Designing a nanobody against LSm3

A protein surface that mixes greasy and charged side chains sets a binder two tasks at once. It has to cover the nonpolar patches closely, and it has to offer a partner to each polar group it takes away from water. This site on U6 snRNA-associated Sm-like protein LSm3 posed that problem across several β-strands and their adjoining loops.

The target sequence was: MADDGEQAPTTAVEEPLDLVRLSLDEKIYVKMRNERELRGRLHAYDQHLNMILGDVEETVTSVEIDEETYEEVYKSTKRSIPMLFVRGDGVILVSPPVRGTN

The starting nanobody was: QVQLVETGGGLVQPGGSLRLSCTASGFTFSDYFMNWVRQAPGKGLEWLSGIWSNSDTKYYVDSVKGRFTISRDNAKNTLYLQMNSLQPDDTAVYFCARGDFDDSGGYDFMKYWGQGTQVTVSS

Structure prediction before any mutation:
Amino acid sequence: MADDGEQAPTTAVEEPLDLVRLSLDEKIYVKMRNERELRGRLHAYDQHLNMILGDVEETVTSVEIDEETYEEVYKSTKRSIPMLFVRGDGVILVSPPVRGTN
Amino acid sequence: QVQLVETGGGLVQPGGSLRLSCTASGFTFSDYFMNWVRQAPGKGLEWLSGIWSNSDTKYYVDSVKGRFTISRDNAKNTLYLQMNSLQPDDTAVYFCARGDFDDSGGYDFMKYWGQGTQVTVSS
């Protein structure tokens, strides 16, 4: 029976480090400042949100204008990275994995 | 420049133990998160363990928990990996790596490694 950590998230928002701690050795989503998203296994972290990720999928999103419709078209490029050091000062958002199934 | 030199590898029988060392120079060792990584023949890189500069916080991949112990001596600029209960599938080249912060402003691939030390577990 898992403790849901109710003492930490009273009426205030959860601290970023609590979300990262919950994701240790699990899949984690990291949104970076430079239009990059990372999904990988969290191996280690520090108090500054510097992180070691493994088996990372990087997604880079760019916006192009369709020459015929004059509409914005979003394009994604993905690559696999076996191991990655992430600087905490470039991190916008972290998200833990879905509980119970993954 | 930044240098990392691994030593302590060798041939050992299953169930045996080895202690790896990584001597660092060219940077302030105590400021950096340090890691052990291995590469088995024909396989990709596997992160094994990391340790904070204060030596109190250590991380391990599940496959080595309870068998491997990371430690550091900041006064000697040296990172250690004590490996116990070694098995044939621990055979690999073992590298130490600095938790690096690139000036590119986001994240980086592992940039500074040693040349590695071979560990072979075989009868």
């Amino acid at each position: 029976m898992a403790d849901d950590g109710e003492q930490a998230p009273t009426t205030a928002v959860e601290e970023p480090l609590d979300l990262v701690r919950l994701s240790l050795d699990e899949k984690i989503y990291v949104k970076m400042r430079n239009e990059r998203e990372l999904r990988g296994r969290l191996h280690a972290y520090d108090q500054h949100l510097n992180m070691i990720l493994g088996d990372v999928e990087e997604t880079v999103t760019s916006v192009e204008i369709d020459e015929e419709t004059y509409e914005e078209v979003y394009k994604s490029t993905k690559r696999s990275i076996p191991m990655l050091f992430v600087r905490g000062d470039g991190v916008i958002l972290v998200s833990p994995p879905v509980r119970g199934t993954n | 420049q930044v240098q990392l030199v691994e030593t302590g590898g060798g041939l050992v029988q299953p169930g045996g133990s080895l202690r790896l060392s990584c001597t660092a120079s060219g940077f302030t060792f105590s400021d950096y998160f340090m890691n052990w990584v291995r590469q088995a023949p024909g396989k990709g890189l596997e992160w094994l363990s990391g340790i904070w500069s204060n030596s109190d916080t250590k991380y391990y991949v599940d496959s080595v928990k309870g068998r491997f112990t990371i430690s550091r001596d900041n006064a000697k600029n040296t990172l250690y990996l004590q490996m116990n209960s070694l098995q044939p599938d621990d055979t690999a080249v073992y590298f130490c790596a600095r938790g690096d912060f690139d000036d590119s402003g986001g994240y980086d691939f592992m940039k500074y490694w040693g040349q590695g030390t071979q560990v072979t577990v075989s009868s």

All structures and binding effects described here were computed rather than measured. Residues are numbered sequentially along each chain, not by an antibody scheme, and CDR1, CDR2 and CDR3 are the nanobody's three variable loops. Each round made substitutions in the baseline, the best design up to that point, and was judged against it.

Round 1. The predicted binding outlook for Asn35Val + Tyr107Phe was negative. The pair replaced a CDR1 amide with a branched hydrocarbon and removed a hydroxyl from CDR3. Neither the start nor the variant could be placed reliably on the target, so no contacts could explain the decline. The start remained the baseline.

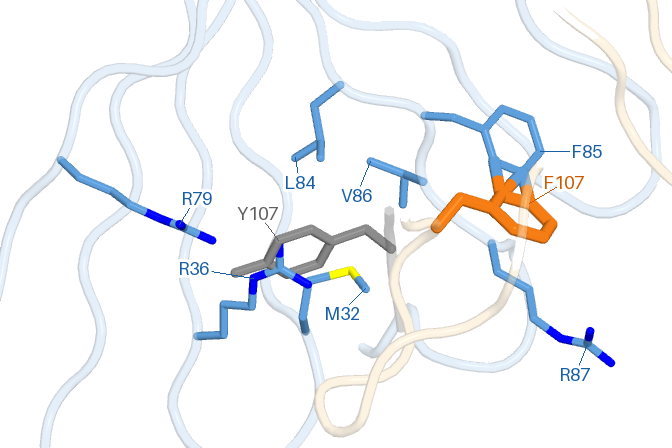
Tyr107Phe near target Arg36, Arg79 and Leu84, with the old side chain gray, the new one orange and target residues blue, as in all the close-ups. Dashes in these pictures mark polar contacts in a single prediction; only those that persist from model to model count as bonds in the text.

Round 2. With Tyr59Phe, the modelled complex stayed about as strong as before. This CDR2 substitution kept the aromatic ring and gave up its hydroxyl. The binding geometry was still uncertain, leaving the role of either group unclear, and Tyr59 was retained.

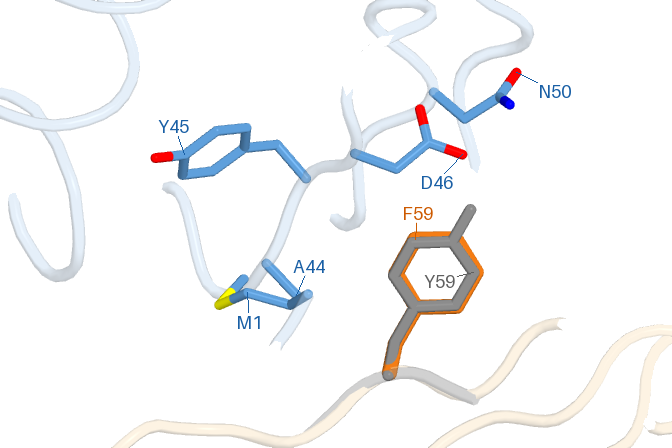
Tyr59Phe near target Ala44, Asp46 and Asn50, with the old binder laid onto the new pose.

Round 3. Introducing Phe101Tyr + Phe109Ala greatly raised predicted binding. The nanobody now took up a defined position, with Tyr101 of CDR3 resting against target Arg87 and Ala109 just grazing target Ile81, Met83 and Leu84. Tyrosine suits an arginine neighbor, offering a flat face and a polar rim, while removing the ring at 109 may have let the loop approach the target strand. Their shares of the gain could not be separated, and both entered the baseline.

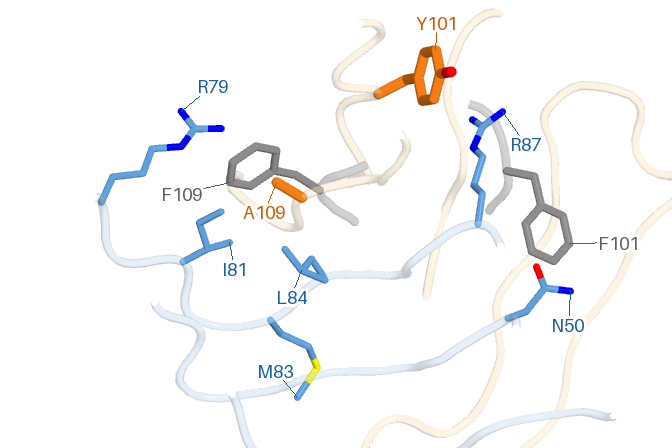
Phe101Tyr + Phe109Ala with target Ile81, Met83, Leu84 and Arg87.

Round 4. Relative to the new baseline, Gly106Arg sharply lowered computed affinity. Gly106 in CDR3 had made a backbone-to-backbone hydrogen bond with target Arg87, whereas the variant had no dependable pose. Glycine fits tight spaces and unusual turns, so a long arginine probably crowded or distorted the loop. Gly106 stayed.

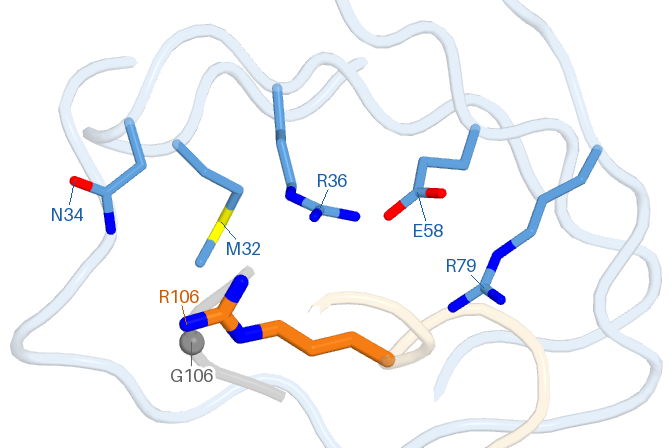
Gly106Arg laid onto the earlier design's pose, near target Met32, Asn34 and Arg36.

Round 5. Against LSm3, Phe33Leu + Ser104Gly made for a better predicted binder. Leu33 in CDR1 lay against target Phe85, as the phenylalanine had. Gly104 kept a backbone hydrogen bond to target Asn34 but lost the serine's bonds to target Arg36. These contacts did not explain the gain, although a neater fit at 33 or an easier turn at 104 was possible. Both substitutions were carried forward.

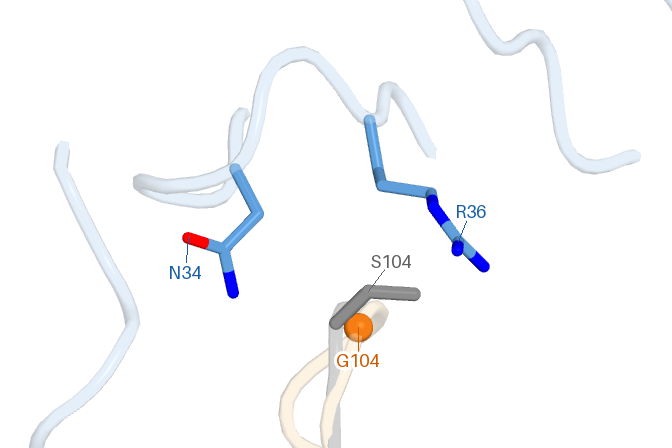
Ser104Gly beside target Asn34 and Arg36.

Round 6. The Tyr107Leu variant, modelled with the target, appeared to be a much weaker binder. Tyr107 had nestled among target Leu38, Glu58, Ile81 and Leu84 while hydrogen bonding to Glu58 and Arg79. With leucine, no reliable pose emerged. A shorter side chain without a hydroxyl presumably could not serve this partly greasy, partly charged patch, and the tyrosine was kept.

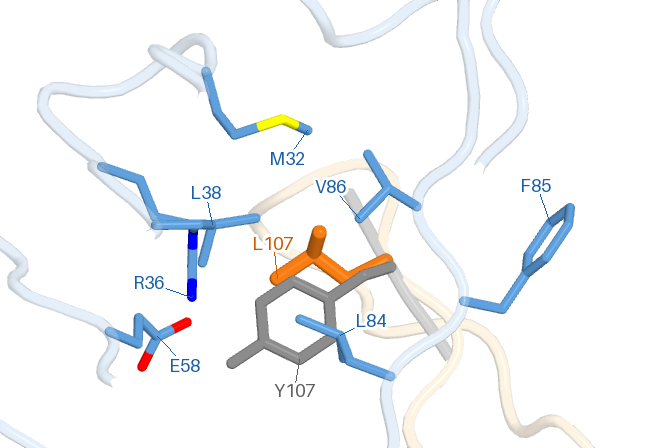
Tyr107Leu among target Leu38, Glu58 and Leu84.

Round 7. For Asp102Trp, the computed binding outlook was strongly negative. Asp102 had formed salt bridges with target Arg36 and Arg79, whereas tryptophan merely leaned on Arg79. The binder's Tyr107 also lost its hydrogen bond to target Arg79 and its contact with Ile81, touching Arg36 and Val86 instead. Extra surface seemed a poor exchange for a negative charge between two arginines, and the baseline stood.

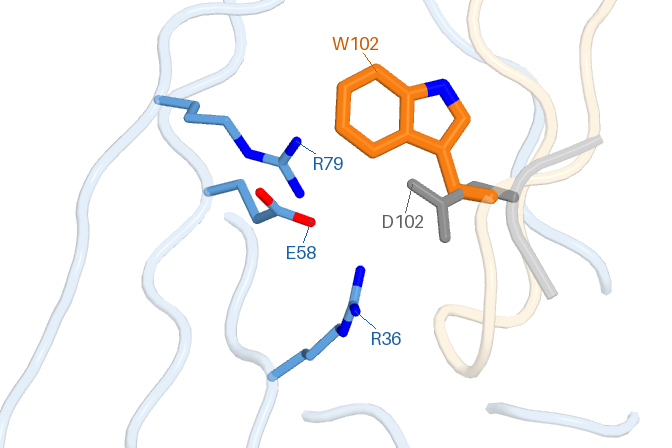
Asp102Trp with target Arg36, Glu58 and Arg79.

Round 8. Owing to Tyr59Arg + Asp102Tyr, the modelled complex weakened greatly. Tyr59 had rested on target Phe85 and Asp102 had paired with the two target arginines, but the variant could not be positioned with confidence and was dropped. Losing the aspartate's charge was a plausible cause, though the arginine at 59 may have contributed.

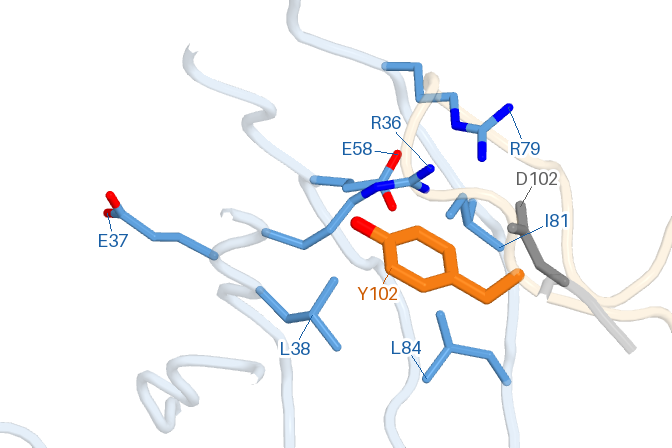
Asp102Tyr laid onto the earlier design's pose, near target Arg36, Glu58 and Arg79.

Round 9. Introducing Gly106Ala + Ala109Tyr cut predicted binding steeply. Ala106 kept the backbone bond to target Arg87, and Tyr109 still only brushed the target. Elsewhere, the binder's Val37 parted from target Met83, and its Tyr107 traded target Arg79 and Ile81 for Arg36. Added bulk at either position may have nudged the loop out of place. Neither substitution was kept.

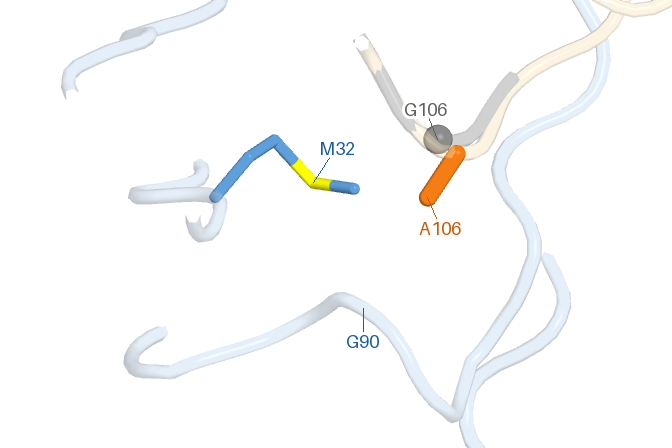
Gly106Ala near target Met32 and Gly90.

Round 10. Compared with the baseline, Tyr107Arg + Met110Asp lowered expected affinity by a wide margin. Met110 had lain against target Met83 and Leu84, with a backbone-to-backbone hydrogen bond to Met83, and Tyr107 had covered the adjoining patch. The variant had no trustworthy pose and was set aside. Putting charges against these largely nonpolar neighbors was probably costly.

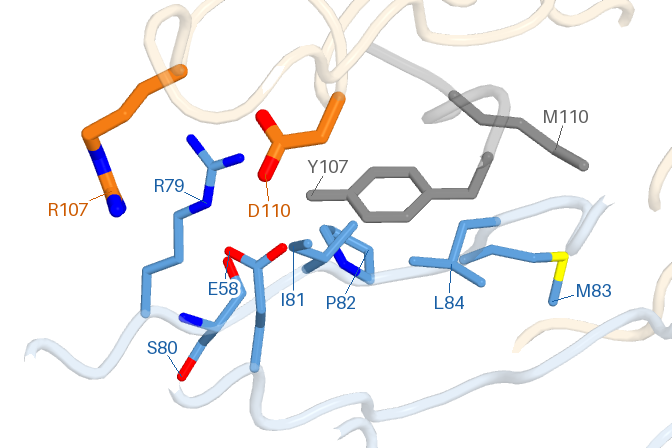
Tyr107Arg + Met110Asp laid onto the earlier design's pose, near target Glu58, Arg79, Met83 and Leu84.

Round 11. Against the target, Gly106Arg + Tyr107Phe made for a far worse predicted binder. The backbone bond at 106 and the tyrosine's network gave way to an unresolved pose, and the baseline held. Phenylalanine lacks the hydroxyl for bonding to target Glu58 and Arg79, but Gly106Arg had been very damaging alone, so this round could not show what that hydroxyl was worth.

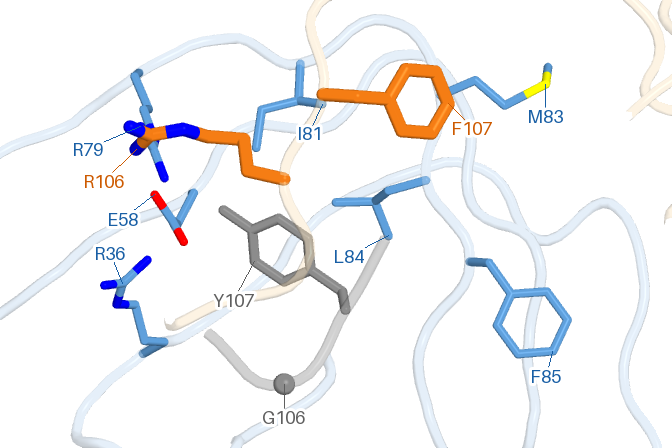
Gly106Arg + Tyr107Phe laid onto the earlier design's pose, near target Arg36, Glu58 and Arg79.

Round 12. Modelled in the complex, the Gly104Lys + Ala109Tyr variant looked a much weaker binder. Both positions kept their own contacts, and the binder's Tyr59 gained packing and a hydrogen bond with target Asp46. However, Asp102 lost its salt bridge to target Arg36, while target Met83 lost its backbone bond with the binder's Met110 and its contact with framework Trp113. The larger residues apparently disturbed their neighbors, and both were discarded.

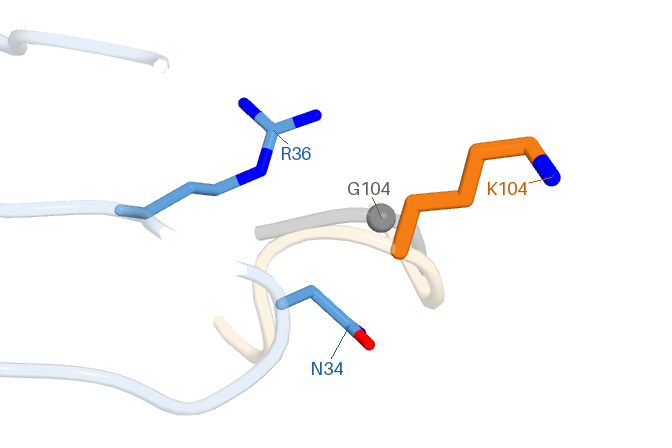
Gly104Lys beside target Asn34 and Arg36.

Round 13. The predicted outlook for Asp102Ile + Tyr107Lys was strongly negative. Both original residues had engaged target Arg79, one by a salt bridge and one by a hydrogen bond, and without them no credible pose was found. Removing a negative charge and adding a positive one likely clashed with this arginine-rich area. The baseline was unchanged.

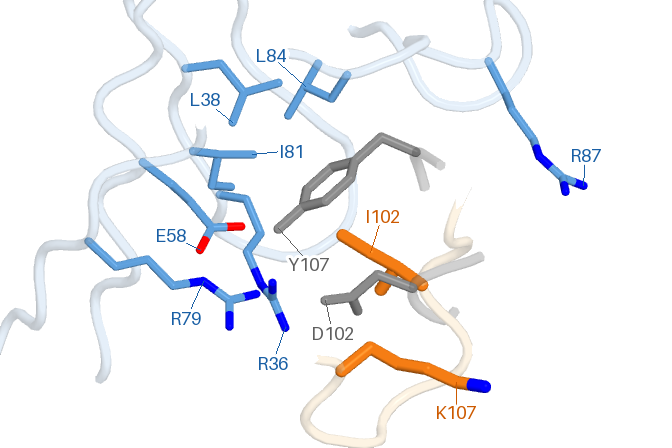
Asp102Ile + Tyr107Lys laid onto the earlier design's pose, near target Arg36, Glu58 and Arg79.

Round 14. With Leu33Ile + Tyr101Arg, the computed complex became far weaker. Leu33 had touched target Phe85 and Tyr101 target Arg87, but neither replacement held a consistent contact. The nanobody shifted, its Trp47 moving from target Ala44 to Phe85, its Trp52 leaving target Arg87 and its Asp102 losing target Arg36. Repulsion between Arg101 and target Arg87 may have been responsible, or isoleucine's different branching. The pair was not adopted.

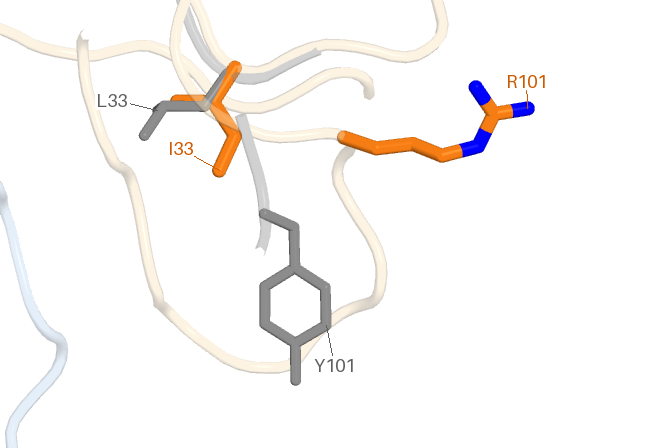
Leu33Ile + Tyr101Arg, with the old binder laid onto the new pose and no target residue close enough to draw.

Round 15. Introducing Tyr59Arg + Tyr101Gln greatly reduced predicted binding. The two tyrosines had lain against target Phe85 and Arg87, respectively, and the variant's placement was uncertain. Flexible polar chains may have been poor stand-ins for flat rings, though the loss could not be assigned to either position. Both tyrosines stayed.

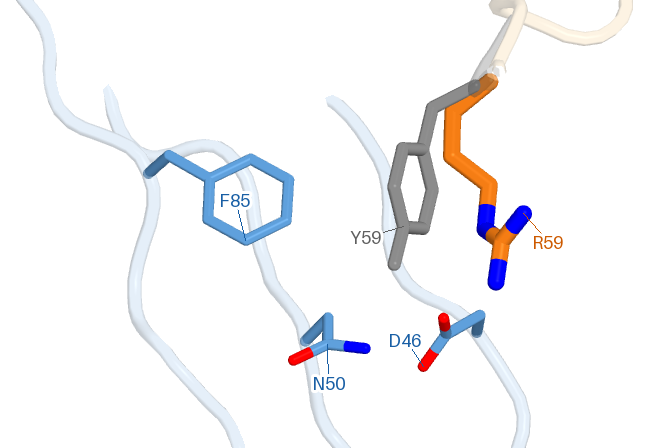
Tyr59Arg laid onto the earlier design's pose, near target Asp46, Asn50 and Phe85.

Round 16. Set against the baseline, Gly104Tyr + Tyr107Asn sharply lowered modelled affinity. Gly104 had bonded to target Asn34 and Tyr107 had reached target Glu58 and Arg79, but the variant settled into no clear pose and was dropped. Asparagine was probably too short and polar to replace the ring, and bulk at 104 may have added strain.

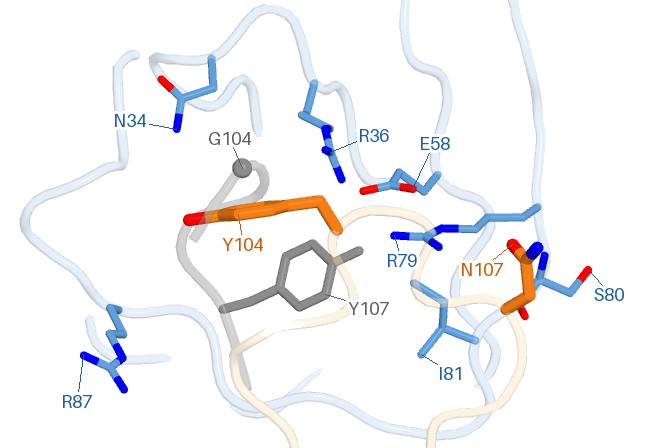
Gly104Tyr + Tyr107Asn laid onto the earlier design's pose, near target Asn34, Arg36, Glu58 and Arg79.

Round 17. Against LSm3, Trp52Arg made for a better predicted binder. Trp52 in CDR2 had pressed against target Phe85 and Arg87, whereas the arginine gave up that packing and sat close to the like charge of Arg87. Arginines can stack, and they tolerate water better than tryptophan does, but the contacts themselves did not account for the improvement. Arg52 joined the baseline.

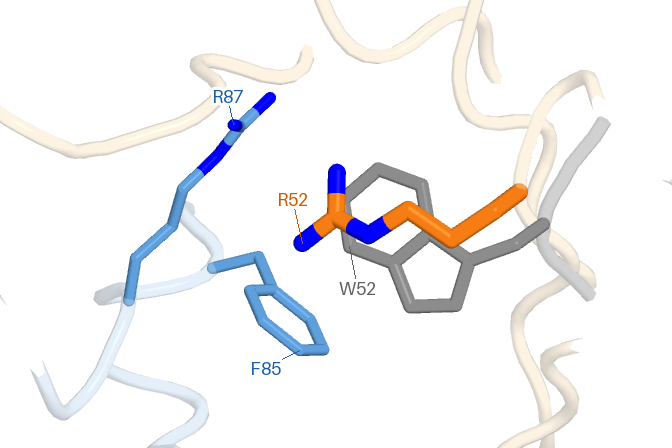
Trp52Arg beside target Phe85 and Arg87.

Round 18. The Asp102Pro + Gly106Glu variant, as modelled, seemed a far weaker binder. Glu106 kept the backbone bond to target Arg87, added a hydrogen bond to Asn34 and touched Gly90. Pro102, however, made no lasting contact, and the binder's Tyr101, Gly104 and Tyr107 lost their links to target Arg87, Asn34 and Arg79, respectively. The new contacts apparently could not repay two missing salt bridges and a disturbed loop, so the baseline stood.

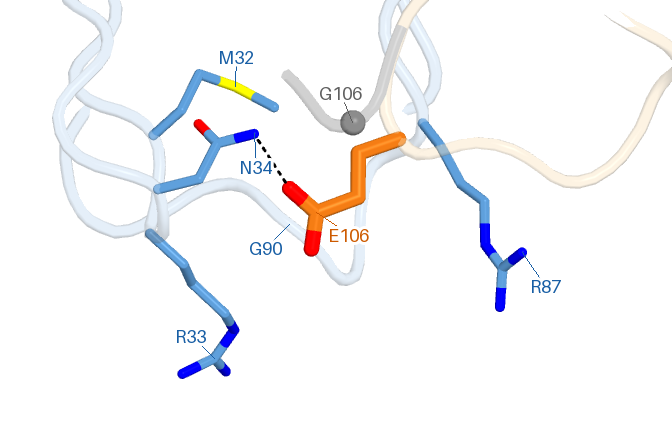
Gly106Glu among target Asn34, Arg87 and Gly90.

Round 19. For Gly106Leu + Met110Leu, the computed binding outlook was strongly negative. Both backbone bonds survived, and Leu106 gained contact with target Met32 and Arg33, but Leu110 no longer reached target Leu84. The binder's Tyr107 again exchanged target Arg79 and Ile81 for Arg36. As in round 9, a side chain at 106 may have displaced it, though the change at 110 could also have mattered. Neither was carried forward.

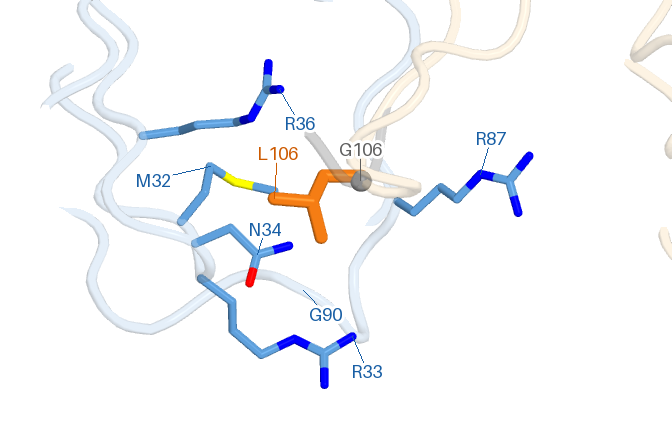
Gly106Leu near target Met32, Arg33 and Arg87.

The best design overall came from round 17 and carried Phe33Leu + Trp52Arg + Phe101Tyr + Ser104Gly + Phe109Ala. It was predicted to bind far better than the start, with a confidently modelled interface.

Its sequence was: QVQLVETGGGLVQPGGSLRLSCTASGFTFSDYLMNWVRQAPGKGLEWLSGIRSNSDTKYYVDSVKGRFTISRDNAKNTLYLQMNSLQPDDTAVYFCARGDYDDGGGYDAMKYWGQGTQVTVSS

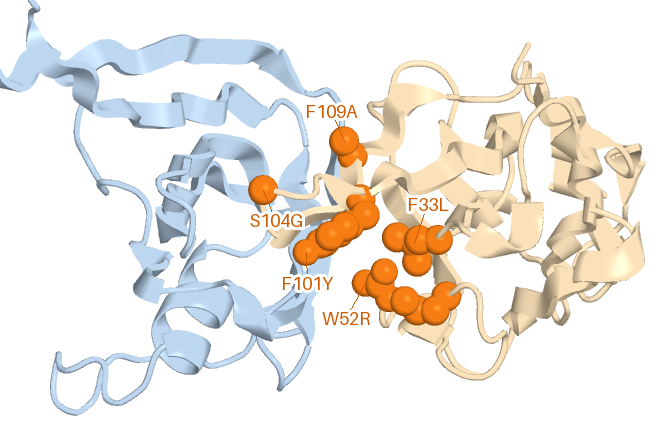
The whole final complex, with the target pale blue, the binder pale orange and the side chains that differ from the start as orange spheres.

The predictions favored a binder that let CDR3 carry the interface. Its backbone hydrogen bonded at Gly106, Asp108 and Met110 to the backbone of target Arg87, Phe85 and Met83, respectively. Single substitutions pointed most clearly to three needs: an acidic residue at 102 for target Arg36 and Arg79, glycine at 106, and tyrosine at 107, with a ring for target Leu38, Ile81 and Leu84 and a hydroxyl for Glu58 and Arg79.

Paired substitutions suggested, less firmly, tyrosine at 101, small residues at 104 and 109, methionine at 110, and leucine at 33 and an aromatic ring at 59 to meet target Phe85. Arginine was preferred to tryptophan at 52, for reasons that remained unclear. The binder's Asp108 formed a salt bridge with target Arg87, and framework Val37, Trp47 and Trp113 gathered around target Met83, although these four were never varied.

The changes to avoid, by these predictions, were removing the charge at 102, replacing the tyrosine at 107 and enlarging the small residues of CDR3. Even when a larger side chain gained contacts of its own, the models favored the loop that kept its salt bridges and left Tyr107 in place.